The chemical problem on the DUF2187 domain-containing protein is an exposed stretch of β-strand. Its backbone offers hydrogen bonds, its side chains mix greasy and polar groups, and a partner has to suit both. Every structure here, like every gain, loss or tie in binding, is a computed estimate rather than a measurement.

Target sequence: MPKLKVGDMVEIQDRAGAEQYTTEGQHCLVIETGTVFMNGDGQFLQTLRLQDPCGDEFFILSRQVKLIKNGGMNK

Starting design, an 88-residue minibinder: MRRRVRVDIRNRRGELLKRLDFGDDSIVDELPEDVEVIGIAFFPTDEPDVYNIYLLTDDGEMRILGKTVKGLDPEDENKHVDIEVEDQ

Backbone model:
Amino acid sequence: MPKLKVGDMVEIQDRAGAEQYTTEGQHCLVIETGTVFMNGDGQFLQTLRLQDPCGDEFFILSRQVKLIKNGGMNK
Amino acid sequence: MRRRVRVDIRNRRGELLKRLDFGDDSIVDELPEDVEVIGIAFFPTDEPDVYNIYLLTDDGEMRILGKTVKGLDPEDENKHVDIEVEDQ
Repeated sequence: MPKLKVGDMVEIQDRAGAEQYTTEGQHCLVIETGTVFMNGDGQFLQTLRLQDPCGDEFFILSRQVKLIKNGGMNK
Repeated sequence: MRRRVRVDIRNRRGELLKRLDFGDDSIVDELPEDVEVIGIAFFPTDEPDVYNIYLLTDDGEMRILGKTVKGLDPEDENKHVDIEVEDQ
């Protein structure tokens, strides 16, 4: 999966861990990106702060969403 | 009960690059007994090479530490993280 960036629009595919904030199929804006390192396995994952259409924010892993609209022209 | 969270970040050779110790941090003292710390997250700030730090717990929450770290490149995939939680 390509790296997501601020400004991308994504659709929730898996709400695990964010059940109180979102549901599958919801479209959200990526407002911040970060990296999480998992304990004891040497793997890292992209994490996102997302904003829903109401303006509420929550965290999710990039593997739980899919890109639906690029955040603009890349140069 | 007081908890101590220590995060060791090593390279592929096992050499310690950074040690983070949250033993006296009040936010760590407020972690629920029934959650485990399963990861550490880094978000960029406006300042280059400076990152906000969050703990990821097994209930899915990103827990704000109010702390930053400098000099760690989170995009370098050749890191290994060991997180130790100790009850005191």

The binder's third strand pairs with the target's backbone at Thr35, Phe37 and Asn39, and its seventh strand meets target Asn39 and Gly40. Each round alters the best design so far, called the parent.

## Round 1

Q: Are F43E and I83K predicted to compromise binding relative to the parent?

A: Yes, severely, and the variant cannot be placed reliably on the target. In the parent, binder Phe43 covers target Glu32 through Gly34, Thr47 and Phe59, while binder Ile83 rests against Asn39. Charges may suit these spots poorly, especially glutamate near target Glu32, but either change could be responsible.

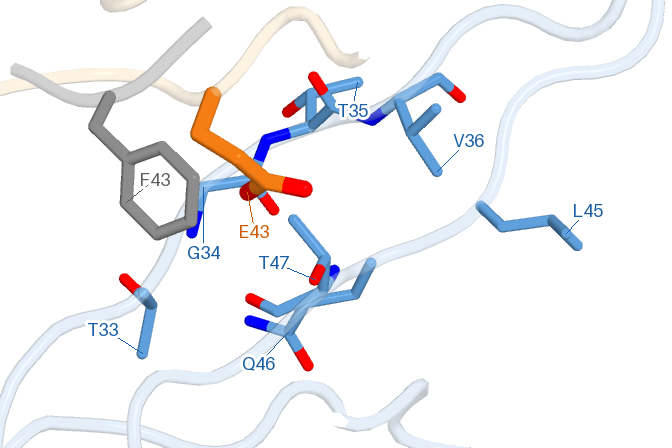
F43E laid onto the parent's pose near target Thr33, Gly34 and Thr47, with the old side chain gray, the new one orange and target residues blue. Each close-up shows one of several predicted models, with close polar atoms joined by dashes; only those that persist from model to model count as bonds in the text.

## Round 2

Q: Do P44H and D82H make the modelled binder stickier?

A: No, about equally sticky. Unlike proline, binder His44 has a backbone NH, and it pairs with the backbone of target Thr33. Binder Phe43 also reaches Leu48, while position 82 still only grazes Asn39. The added contacts bring no net gain, and the parent stays.

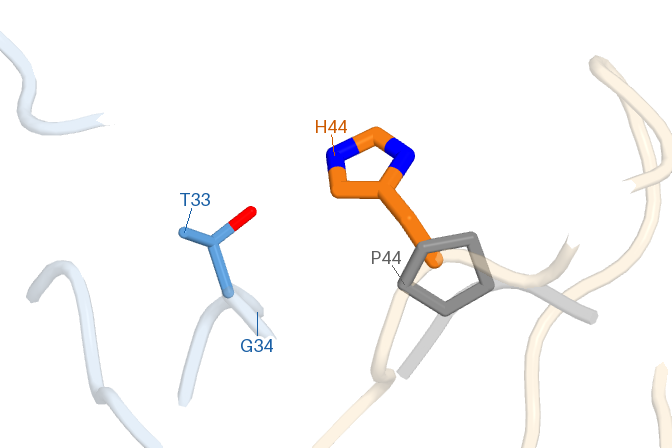
P44H beside target Thr33 and Gly34.

## Round 3

Q: A basic question: what does G39V do to predicted affinity?

A: It reduces it sharply, leaving no trustworthy pose. Binder Gly39 sits in the pairing strand, just brushing target Val36 through Asn39. A branched side chain probably has no room there.

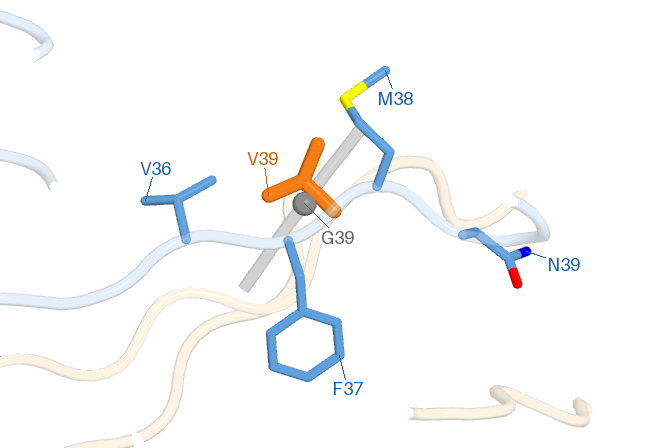
G39V opposite target Val36, Phe37, Met38 and Asn39.

## Round 4

Q: With F42Y and Y54F, which way does computed binding move?

A: Downward. Binder Tyr42 keeps its backbone bond to target Thr35 and its contact with Phe37, but binder Pro74 loses Phe37. On the fourth strand, removing the hydroxyl at 54 ends a hydrogen bond to target Arg49, and the ring mostly leaves Phe59. Either change could account for the drop.

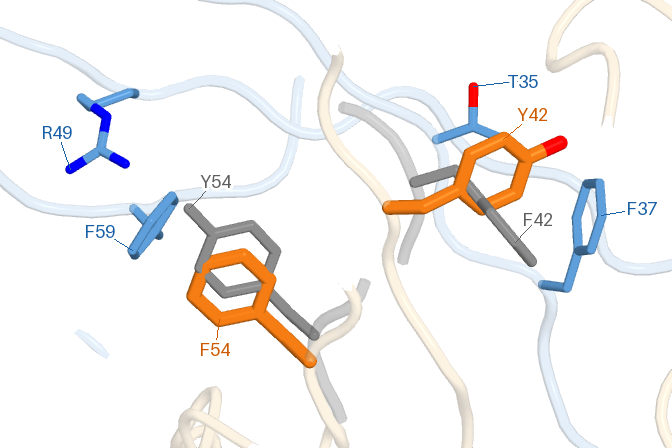
F42Y and Y54F with target Thr35, Phe37, Arg49 and Phe59.

## Round 5

Q: Does H80V compromise predicted binding?

A: No, it roughly matches the parent, which stays. On the seventh strand, binder His80 leans on target Asp41, whereas valine touches the neighboring Gly40 and Gly42. One modest loop contact seems to replace another.

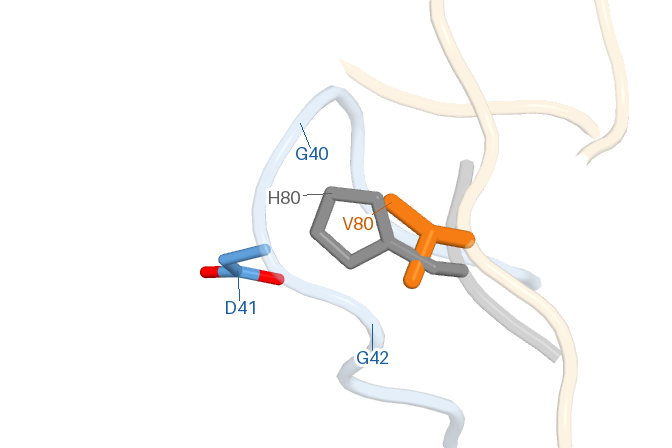
H80V by target Gly40, Asp41 and Gly42.

## Round 6

Q: Is H80N expected to make the binder stickier?

A: No, it comes out about level. Binder Asn80 only skims target Asp41 and Gly42, so the histidine's contact appears to be worth little. The parent is unchanged.

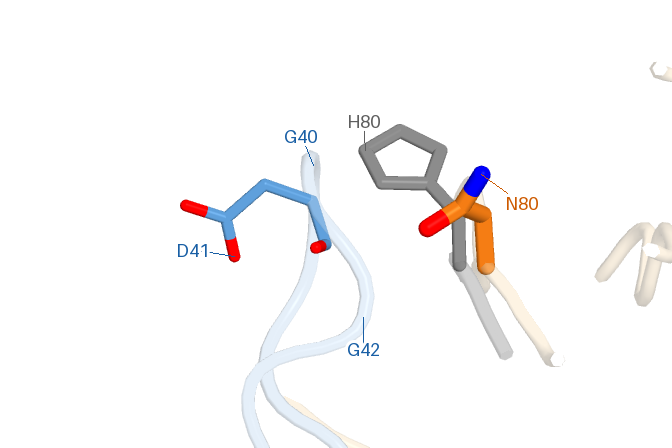
H80N by target Gly40, Asp41 and Gly42.

## Round 7

Q: What does I83S do to modelled affinity?

A: It lowers it greatly. Binder Ser83 still hydrogen-bonds to target Asn39, and binder Val37 adds a bond there, but isoleucine's packing is gone. Binder Lys79 also loses target Phe37, and Val81 loses its backbone bond to Gly40. Isoleucine's bulk may hold this whole end of the binder in place.

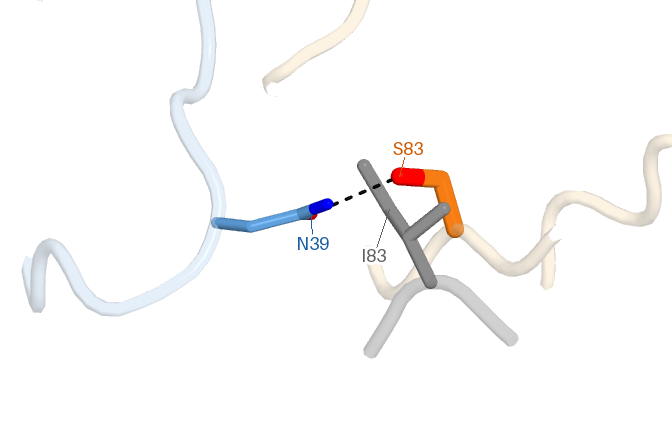
I83S next to target Asn39.

## Round 8

Q: For A41G with Y54F, what is the direction of any predicted change in binding?

A: Upward, and this becomes the parent. Binder position 41, in the pairing strand, gives up its methyl contact with target Val36. Binder Phe54 leaves Arg49 and Phe59 to settle against Val36 and Thr47. Binder Met62 gains target Ile60 and Leu61, and Pro44 gains Glu32, though Phe43 loses part of its patch.

Glycine may clear room for the ring, which would explain the contrast with round 4, but that round also carries F42Y.

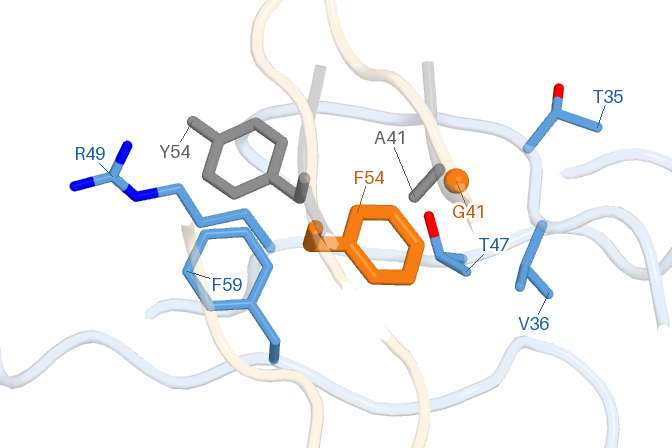
Y54F and A41G with target Thr35, Val36, Thr47, Arg49 and Phe59.

## Round 9

Q: Do F54Y and L56Y compromise binding in the model?

A: Yes. Binder Tyr54 trades packing against target Val36 and Thr47 for a hydrogen bond to Thr47. Along the same strand, Tyr56 keeps leucine's contacts with Val36 and Met38 and adds Leu61. Hydroxyls may be unwelcome on this greasy surface, though the two changes cannot be separated here.

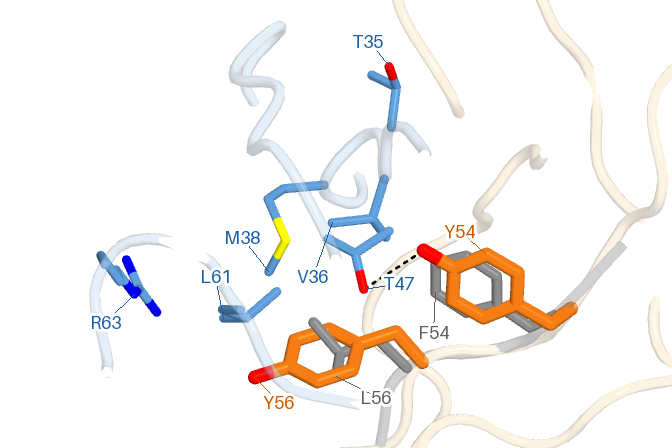
L56Y and F54Y near target Val36, Met38, Thr47 and Leu61.

## Round 10

Q: Does P44E make the binder stickier, as computed?

A: No, less sticky. Binder Pro44 rests against target Glu32, while glutamate hardly reaches it. Like charges may repel, and the loss comes even though binder Phe43 regains target Thr33, Gly34 and Thr47.

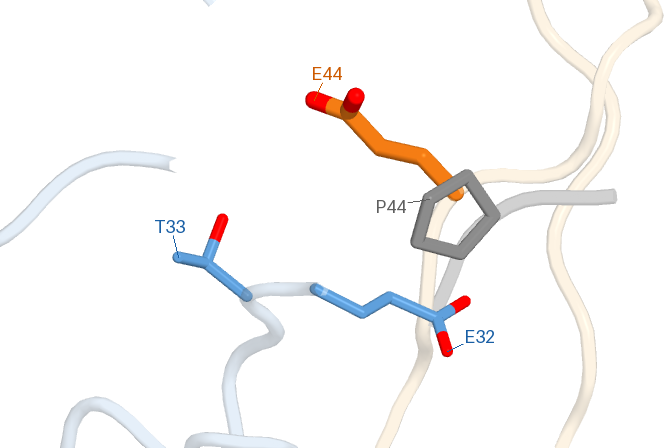
P44E beside target Glu32 and Thr33.

## Round 11

Q: What do E77Y and H80V do to predicted affinity?

A: They raise it, and both are carried forward. In a binder loop, Tyr77 keeps glutamate's contact with target Phe44, adds Thr35 and hydrogen-bonds to Lys3. Binder Val80 only brushes the target. Binder Arg12 and Pro74 gain hydrogen bonds to Gly42 and Thr35, respectively. The neutral result for H80V in round 5 points toward tyrosine, but Tyr77 is not tested alone.

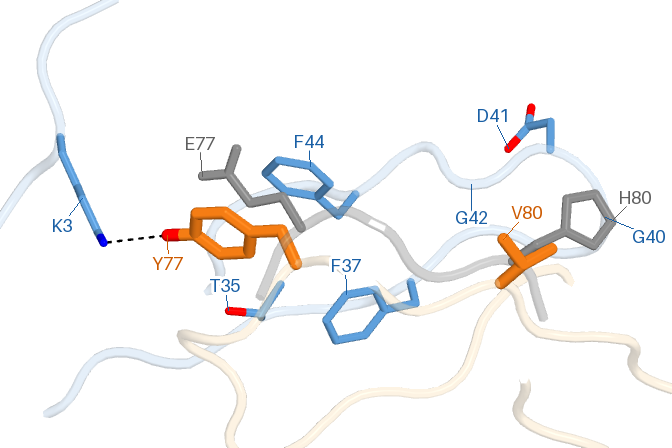
E77Y and H80V with target Lys3, Thr35, Gly40, Gly42 and Phe44.

## Round 12

Q: With K79N and I83V, which way does modelled binding go?

A: Steeply downward, with no dependable placement. In the parent, binder Lys79 lies against target Phe37 and Ile83 against Asn39. Both replacements are shorter, so lost packing is a plausible cause, at either position or both.

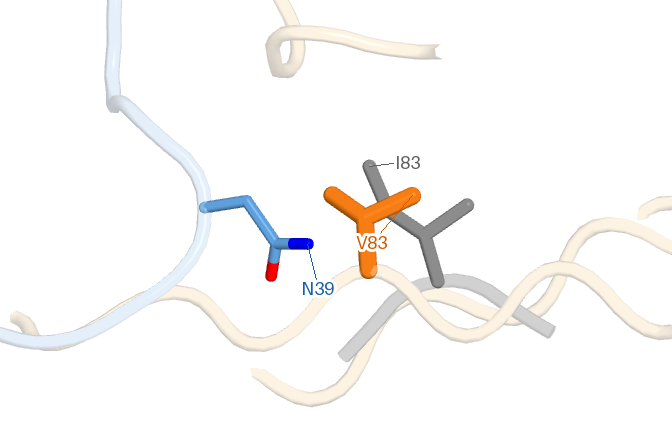
I83V next to target Asn39.

## Round 13

Q: Is G60L predicted to compromise binding?

A: No, it is an improvement and becomes the parent. On the fifth strand, binder Gly60 scarcely meets the target loop at Ala16 and Gly17. Leucine reaches Ala16, probably adding nonpolar contact where there is space to spare.

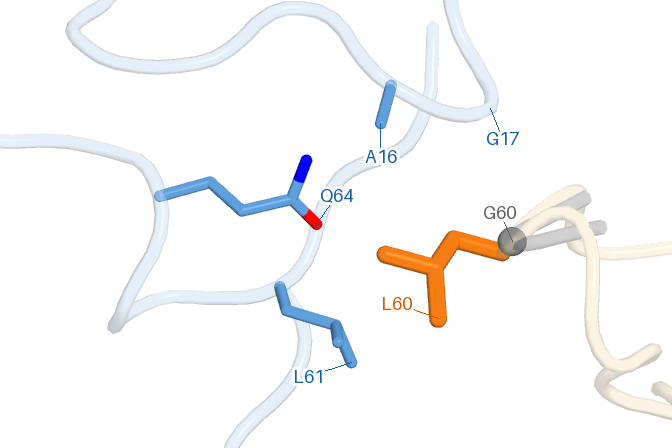
G60L near target Ala16, Gly17, Leu61 and Gln64.

## Round 14

Q: Does I40A make the modelled binder stickier?

A: No, less so. Binder position 40 keeps its backbone bond to target Phe37, but binder Tyr77 loses its contact with that ring. Isoleucine may help indirectly, by supporting the binder's own structure.

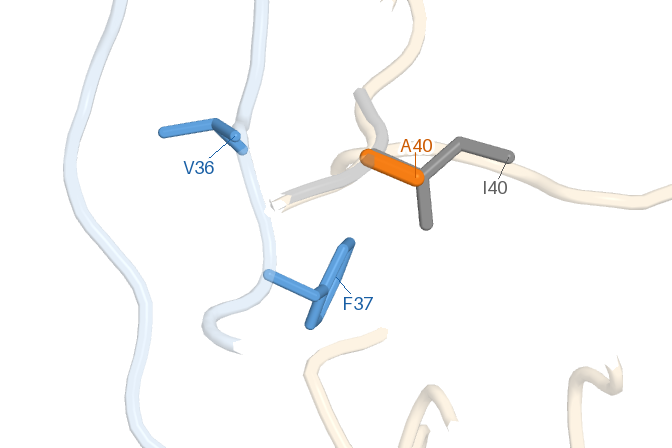
I40A opposite target Val36 and Phe37.

## Round 15

Q: What does F54Y alone do to computed affinity?

A: It reduces it. The binder's ring leaves target Val36 and Thr47 for Phe59, and binder Arg12 stops packing against Gly42. With only a hydroxyl added, this supports the idea that, alongside binder Gly41, the spot prefers a fully nonpolar ring.

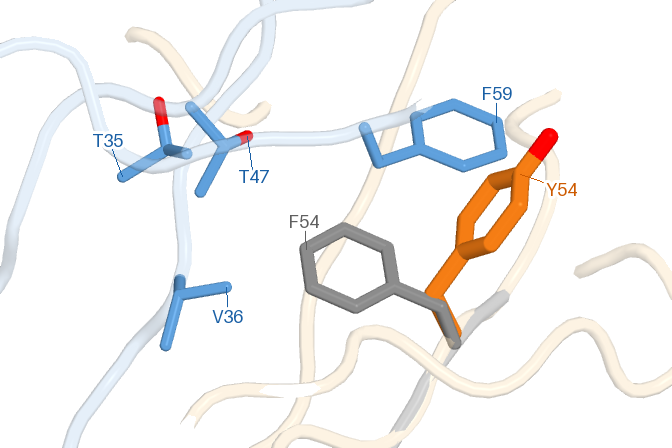
F54Y among target Thr35, Val36, Thr47 and Phe59.

## Round 16

Q: For F43R with L56V, in which direction is binding predicted to shift?

A: Far downward, and no convincing complex emerges. Binder Phe43 spans a broad patch including target Thr47, Leu48 and Phe59, while Leu56 covers Val36 and Met38. Arginine brings charge to the first patch and valine may fall short of the second, so the cause remains open.

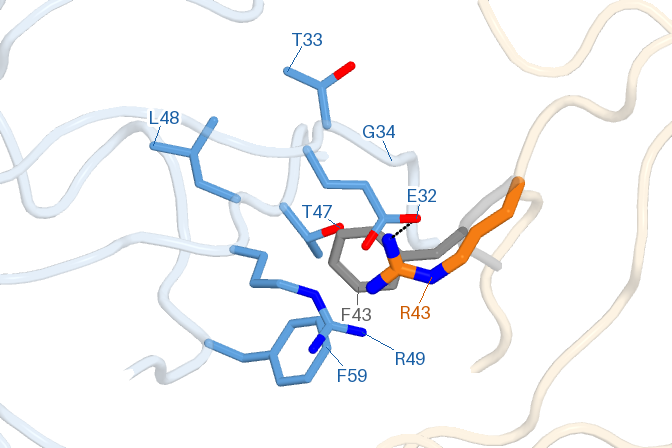
F43R near target Glu32, Thr47, Leu48, Arg49 and Phe59.

## Round 17

Q: Do G39I and E75D compromise predicted binding?

A: Yes, badly, and the pose becomes uncertain. Isoleucine at binder 39 probably crowds the pairing strand, as valine seems to in round 3. Shortening Glu75, in a binder loop, could also weaken its salt bridge to target Lys3.

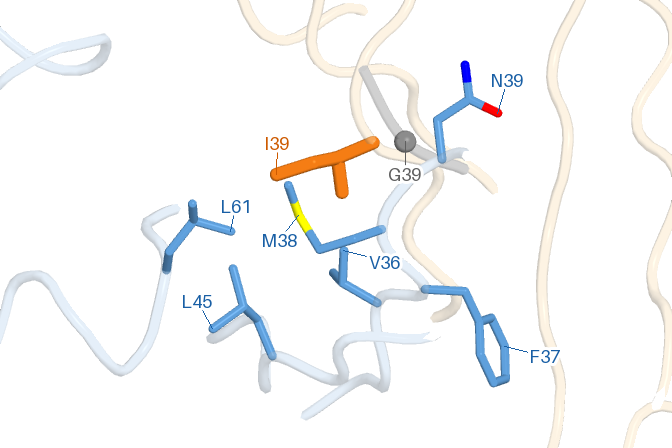
G39I near target Val36, Phe37, Met38 and Asn39.

## Round 18

Q: Are F43N and E75S expected to make the binder stickier?

A: No, less sticky. Binder Asn43 replaces the ring's broad coverage with a hydrogen bond to target Thr47, and Ser75 loses the salt bridge to Lys3. Either loss could matter, though a pose survives here, unlike in the variants with a charge at 43.

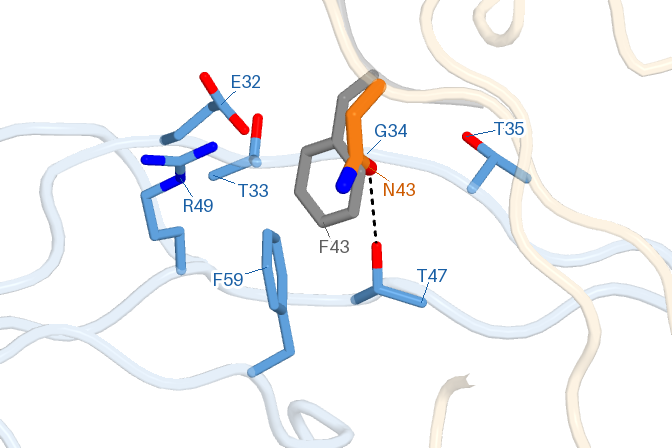
F43N near target Glu32, Thr33, Thr47 and Phe59.

## Round 19

Q: What does L56F do to predicted affinity?

A: It cuts it sharply. Binder Phe56 keeps target Val36 but swaps Met38 for Phe59. Binder Arg12 loses its packing against Gly42, and Tyr77 loses Phe37. The ring may nudge the binder out of position, but the contacts do not explain why the variant with Tyr56 in round 9 suffers less.

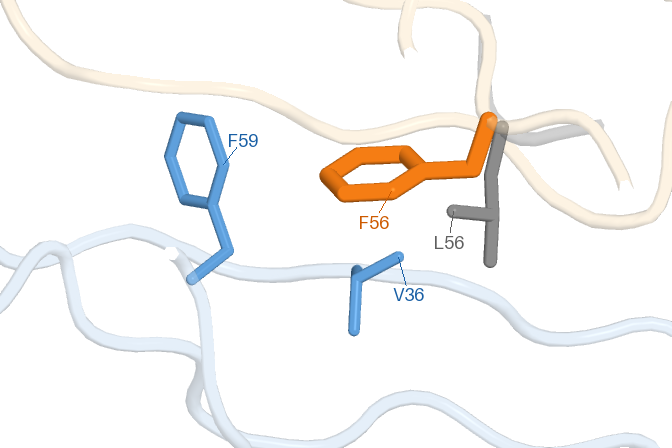
L56F by target Val36 and Phe59, with the old binder laid onto the new pose.

## The resulting design

The best design comes from round 13 and carries A41G, Y54F, G60L, E77Y and H80V. It is predicted to bind far better than the start, with a confidently modelled interface.

Final sequence: MRRRVRVDIRNRRGELLKRLDFGDDSIVDELPEDVEVIGIGFFPTDEPDVYNIFLLTDDLEMRILGKTVKGLDPEDYNKVVDIEVEDQ

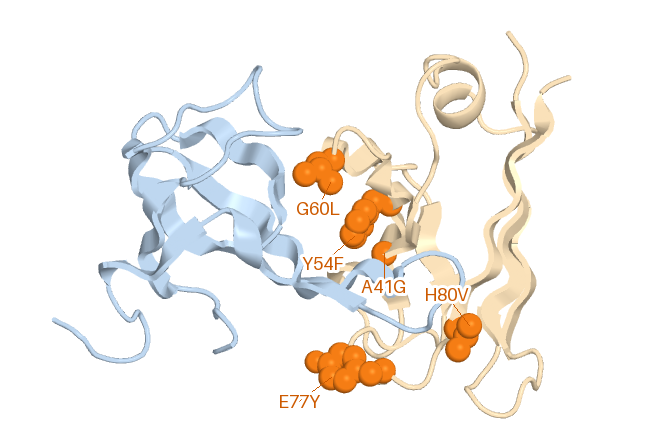
The whole final complex, with the target pale blue, the binder pale orange and side chains that differ from the start as orange spheres.

## What this target wants

The predictions favor backbone pairing from binder positions 38, 40, 42 and 81 to target Asn39, Phe37, Thr35 and Gly40. Within the pairing strand, they favor glycine at 39 and isoleucine at 40.

Around that strand, they favor well-fitted nonpolar side chains: binder Phe54, together with Gly41, against target Val36 and Thr47; Leu56 against Val36 and Met38; Leu60 against Ala16; and Ile83 against Asn39. Binder Phe43 covers the patch by target Thr47 and Phe59, and every variant replacing it does worse, though each has a second change. Binder Tyr77 and Glu75 engage target Lys3 in the best design, while position 80 tolerates histidine, valine or asparagine.

The predictions argue against branched side chains at binder 39, glutamate at 44, a hydroxyl on the ring at 54 once Gly41 is present, an aromatic ring at 56 and a small polar residue at 83. In these models, a new hydrogen bond does not make up for lost packing.